Interviewer: The target is a post-transcriptional regulator from Enterococcus, possibly just one domain of it: MKWWEKWYYGKPLNEKLQEFHQQGYEQITKRELWEYCQWLWPKKKVTKKAEKRRLLRIVAVYDFFDYQQIQIRTHQEELSELEDFSDLF

The starting design is a 68-residue minibinder: PSKSEIKSIIQKIVDLYDQLSDDDAKETQAEADKLLKQAKDEESYYNALKKIARIFERKIEERKKANQ

Predicted starting complex, target first:
């Protein structure tokens, strides 16, 4: 993470991570949450840094886990194209 | 400079950065990065941070005048 990203997003990122930990999800890492943001911002078509920061502050843990399940399933689909898993979708 | 002064100027820079448009922030990043890379001790680091703050302040003022 660049020095300005560390300064600009670091505090709200840490605050959100602590929120998730207090909800009982201490296994979630800062790296995982940051990677989620980098996926989420383009998907929501958010390009302005202030809007990115605002969106980060309202992220819910359920949305984070939905993302992780999508990434696991997508990865499995890429591996299974040679095995024909079409009946599972 | 004290640890408190360094933290304060960093927070000021973050607040100023938030006021910059994305384009203005991008335009200033190279000079700001250059200033930080030139710093060799805590005093020169603090002076670099002060210069970065002034760069951001000037860019914000320029934008205000352009939007009249």
């Amino acid at each position: 993470m660049k020095w300005w990203e560390k300064w600009y997003y670091g505090k709200p990122l840490n605050e959100k991570l602590q929120e998730f930990h207090q909800q009982g999800y201490e296994q979630i890492t800062k790296r995982e949450l940051w990677e989620y943001c980098q996926w989420l911002w383009p998907k929501k078509k958010v390009t302005k840094k202030a809007e990115k920061r605002r969106l980060l502050r309202i992220v819910a843990v359920y949305d984070f886990f939905d993302y992780q399940q999508i990434q696991i399933r997508t990865h499995q689909e890429e591996l299974s194209e040679l095995e024909d898993f079409s009946d599972l979708f | 400079p004290s640890k408190s002064e360094i933290k304060s100027i960093i927070q000021k820079i973050v607040d100023l950065y938030d006021q910059l448009s994305d384009d203005d922030a991008k335009e200033t990043q190279a000079e700001a990065d250059k200033l930080l890379k030139q710093a060799k001790d805590e005093e020169s680091y603090y002076n670099a941070l002060k210069k970065i703050a002034r760069i951001f302040e000037r860019k914000i003022e320029e934008r205000k005048k352009a939007n009249q």

How does it sit?

Designer: Every structure and outcome here is a computed prediction, untested by experiment. The binder's three helices meet an aromatic patch on the target. Binder I10, I13, V14 and L49 pack on target W7, while A32, D33 and L36 meet target W3, and Q29 lies against target W4. Binder Y17 and D18 contact target Y8, and Y17, L20 and D22 hold target K49. We compare each mutant with the reference, the best design so far.

Interviewer: Before I put the binder swap Q29->I on the order sheet, is it predicted to hurt binding?

Designer: No, it's essentially neutral, so the reference stays. Isoleucine in helix 2 reaches target W3 as well as W4, but binder V14 loses target Y8, which may offset the gain.

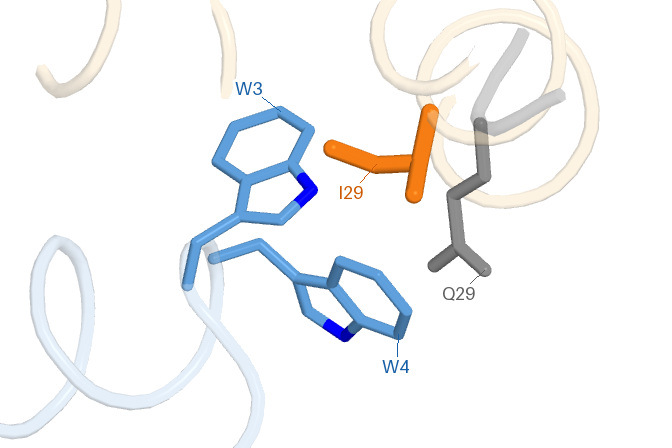
Q29->I beside target W3 and W4, with the old side chain gray, the new one orange and target residues blue. Here and below, any dashes link polar atoms that lie close in one sampled model; a bond that most other predictions lack is treated as absent in the text.

Interviewer: Is I13->L with D33->M a predicted improvement?

Designer: No, a large step backward. Binder I13 packs on target W7 and D33 hydrogen-bonds to target W3 in the reference, but this mutant has no reliable docked position. Either swap could be responsible.

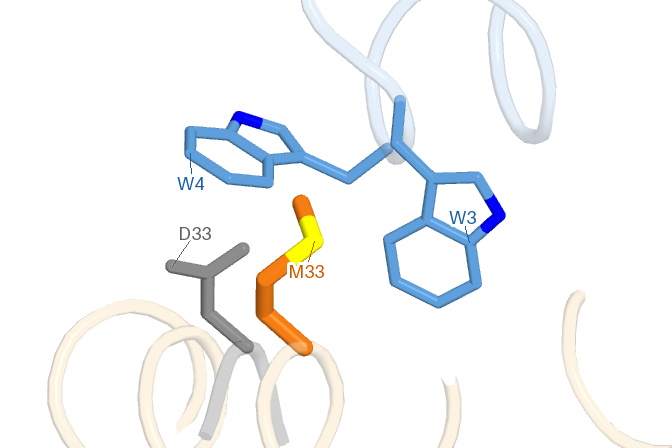
D33->M near target W3 and W4.

Interviewer: What does L49->A do to the modelled strength of the complex?

Designer: It weakens it. Leucine in helix 3 rests on target W7, and alanine here keeps no consistent contact. New salt bridges, from binder D18 to target R53 and binder D22 to target K49, apparently don't compensate, nor does binder L36 reaching W7.

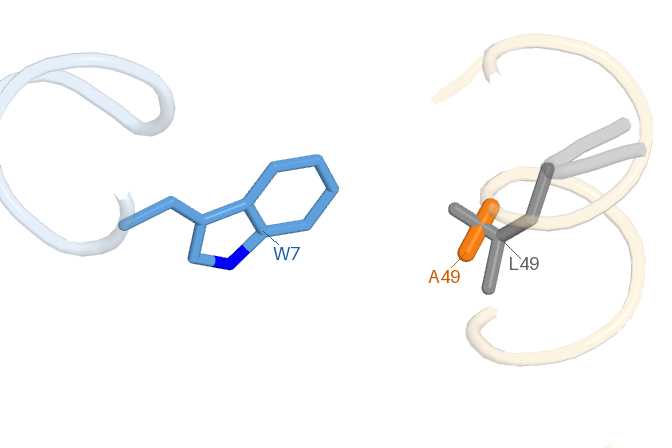
L49->A beside target W7.

Interviewer: Is predicted binding stronger or weaker with A39->V?

Designer: Weaker. Neither side chain at this loop position steadily touches the target, and binder D18 even gains a salt bridge to target R53. The contacts don't explain the loss.

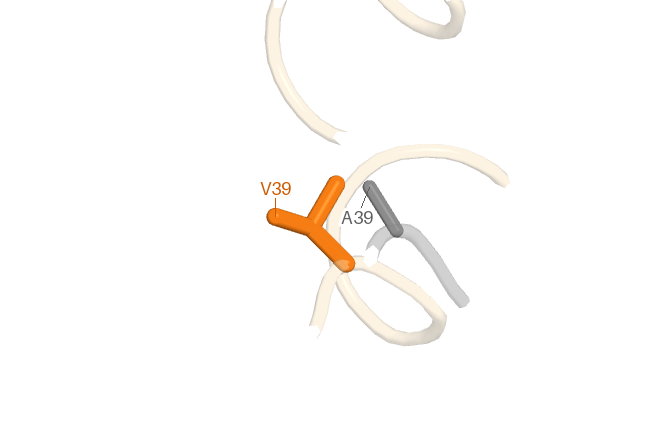
A39->V, with no target residue close enough to draw.

Interviewer: Should I expect Y17->M with Q29->I to hurt binding?

Designer: No, it's predicted to help greatly, and this becomes the reference. In helix 1, tyrosine contacts target Y8 and K49, whereas methionine packs on target W4 and Y8. Binder I29 spans target W3 and W4, binder D33 adds packing on W3, and the D18 and D22 salt bridges appear. Flexible methionine may fit among the rings better. Since Q29->I alone is neutral, the gain probably comes from Y17->M or the pairing.

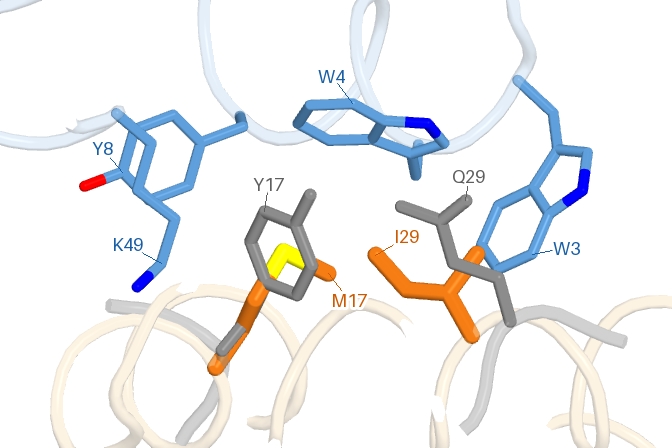
Y17->M and Q29->I among target W3, W4, Y8 and K49.

Interviewer: Does D22->S with I29->G improve on that in the predictions?

Designer: No, it's far worse, with no dependable binding arrangement. Binder D22 normally packs on target K48 and K49, hydrogen-bonds to the K49 backbone and pairs with its charge. Serine lacks that charge, while glycine removes the side chain covering target W3 and W4 and may loosen the helix.

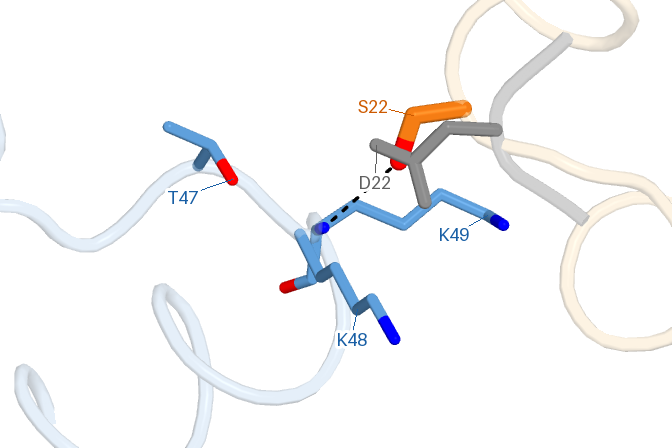
D22->S near target T47, K48 and K49.

Interviewer: What do D22->A and A32->Q do to the computed strength of the complex?

Designer: They weaken it sharply, and again the placement is uncertain. Alanine can't form the salt bridge to target K49, and glutamine may crowd target W3, where binder A32 fits closely. I can't separate those effects.

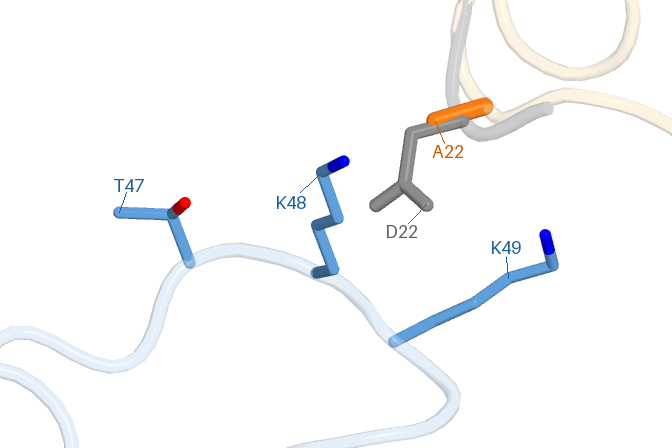
D22->A near target T47, K48 and K49, with the mutant laid onto the earlier design's pose.

Interviewer: Take L49->A on the current reference. Stronger or weaker in the prediction?

Designer: Stronger, and it becomes the reference. This time alanine keeps the contact with target W7. Binder Y45 now packs on and hydrogen-bonds to W7, and binder I52 reaches target W3. Binder V14 loses W7, M17 loses target W4 and D33 loses its packing on W3. With M17 and I29 present, a smaller residue may let helix 3 settle closer. The same swap hurts the starting design, so context matters.

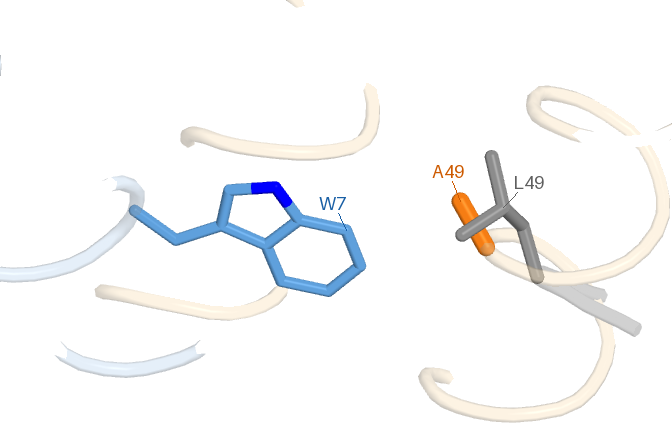
L49->A next to target W7.

Interviewer: Before ordering K65->A, should I expect binding to suffer?

Designer: No, the prediction is about the same, and the reference stays. Neither lysine nor alanine at this end of helix 3 holds a contact with the target.

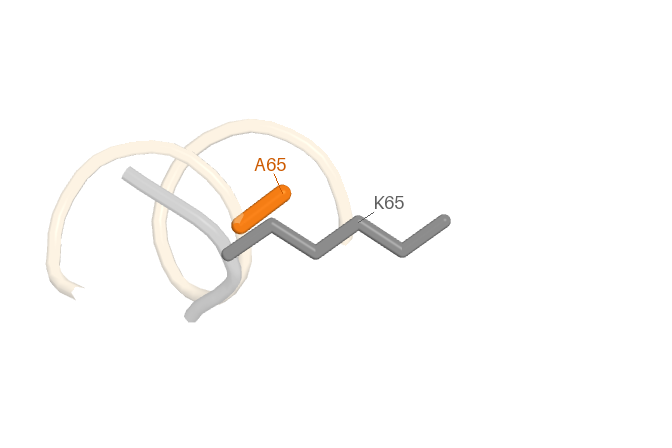
K65->A, with no target residue within drawing range.

Interviewer: Is D22->L with I29->V a predicted step forward?

Designer: No, a big step back. Valine still packs on target W3 and W4, and binder M17 regains W4. Leucine, though, only grazes target W4 and K49, giving up aspartate's hydrogen bond and salt bridge. That points toward position 22, without isolating it.

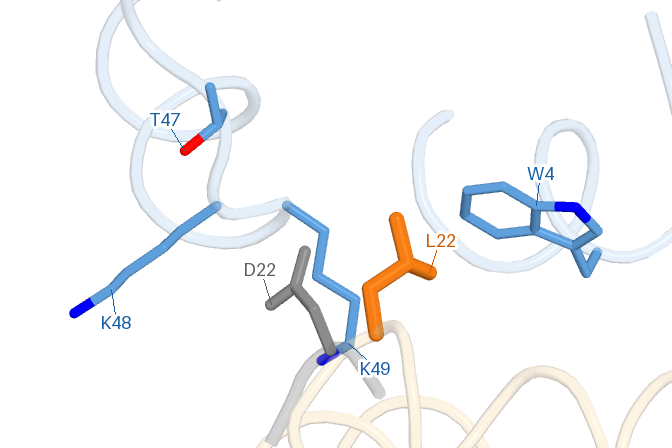
D22->L near target W4, T47, K48 and K49.

Interviewer: How does A25->R affect the modelled complex?

Designer: It weakens it. Alanine in helix 2 just brushes target K49. Arginine packs on target W4 and K49, but brings its positive charge close to the lysine's. Repulsion probably outweighs the extra packing.

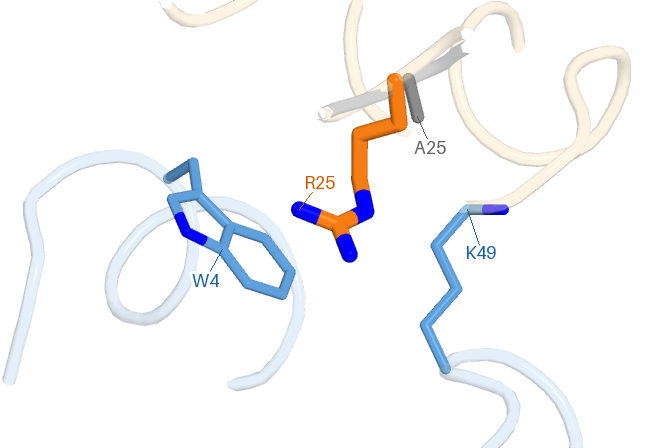
A25->R beside target W4 and K49.

Interviewer: Pick a word for predicted binding with D33->E: stronger or weaker?

Designer: Neither, it's about equal, so we keep aspartate. Glutamate trades the hydrogen bond to target W3 for packing, and binder I52 loses W3. That hydrogen bond looks replaceable.

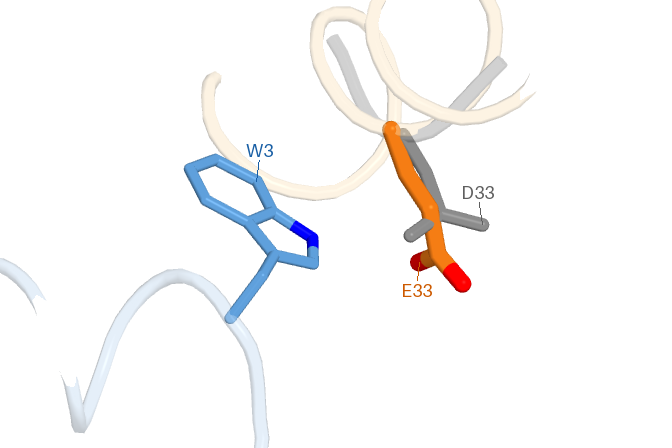
D33->E beside target W3.

Interviewer: Is I13->M with S21->Q predicted to hurt binding?

Designer: Yes, badly. Methionine still packs on target W7, and glutamine in the loop skims target K49 as serine does. Elsewhere, binder D22 loses its packing on K49 and I52 loses target W3. The interface may shift, but the contacts don't reveal which swap is responsible.

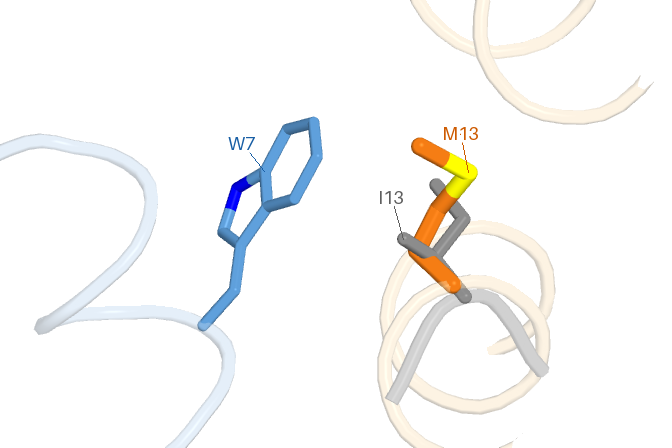
I13->M beside target W7.

Interviewer: Do A32->G and A49->V together beat the reference in the predictions?

Designer: No, they fall behind. Glycine hardly reaches target W3, where alanine packs. Valine keeps target W7 and binder V14 regains it, but binder L36 and Y45 lose it, hydrogen bond included. Valine may push those neighbors away, though glycine could share the blame.

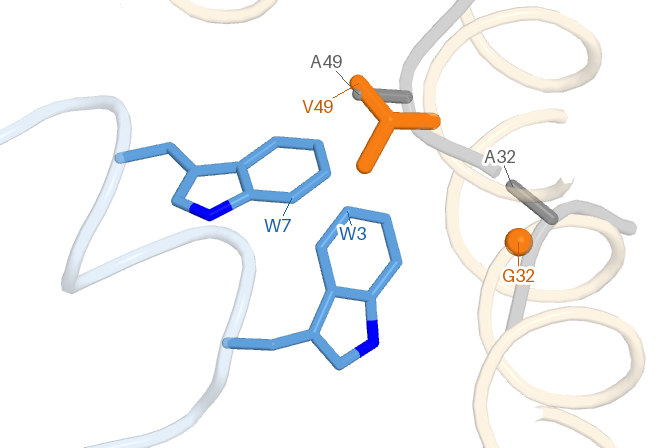
A49->V and A32->G near target W3 and W7.

Interviewer: What does D18->Y do to predicted binding strength?

Designer: It cuts it sharply. Tyrosine still packs on target Y8, but loses aspartate's hydrogen bond to Y8 and salt bridge to target R53. Binder I52 also loses target W3. New packing by binder V14 and A25 seems a poor substitute for those polar contacts.

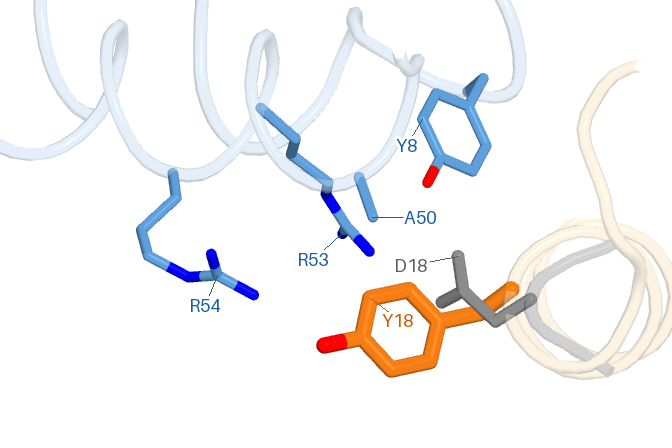
D18->Y near target Y8, A50, R53 and R54.

Interviewer: With I52->N, is computed binding stronger or weaker?

Designer: Weaker. Isoleucine in helix 3 packs on target W3 and W7, while asparagine holds neither. Binder V14, M17 and D33 pick up contacts with those tryptophans, but a small polar side chain probably suits this spot poorly.

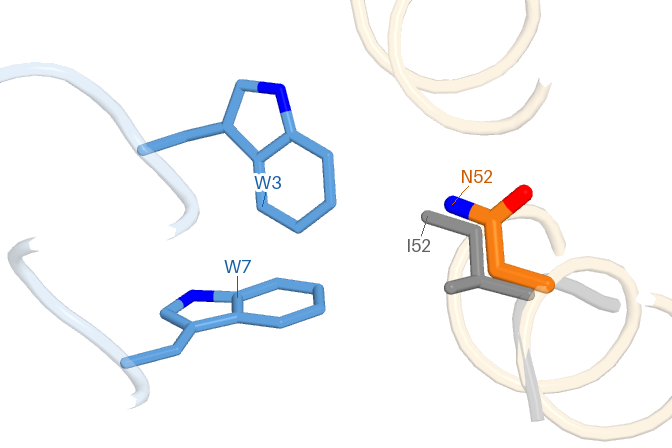
I52->N beside target W3 and W7.

Interviewer: Which design comes out best?

Designer: The one carrying Y17->M, Q29->I and L49->A: PSKSEIKSIIQKIVDLMDQLSDDDAKETIAEADKLLKQAKDEESYYNAAKKIARIFERKIEERKKANQ

It's predicted to bind far better than the start, with a confidently modelled interface.

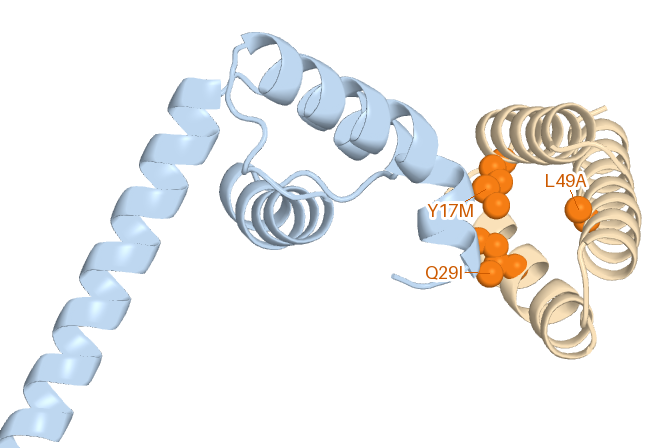
The whole final complex, with the target pale blue, the binder pale orange and side chains that differ from the start as orange spheres.

Interviewer: So what does this target want from a binder?

Designer: The predictions favor nonpolar cover for target W3, W4, W7 and Y8. That comes from binder I10, I13, V14, M17, I29, A32, L36 and I52, with Y45 adding a hydrogen bond to W7. Alanine is favored at binder position 49, but only with M17 and I29 in place.

They also favor acidic partners for the neighboring positive charges: binder D18 for target R53, and binder D22 for target K49. Binder position 33 accepts either acid.

They disfavor tyrosine at 18, arginine at 25, valine at 39 and asparagine at 52. Every mutant that replaces binder I13, D22 or A32 also fares worse, but each carries a second swap, so the case for keeping those residues is less direct.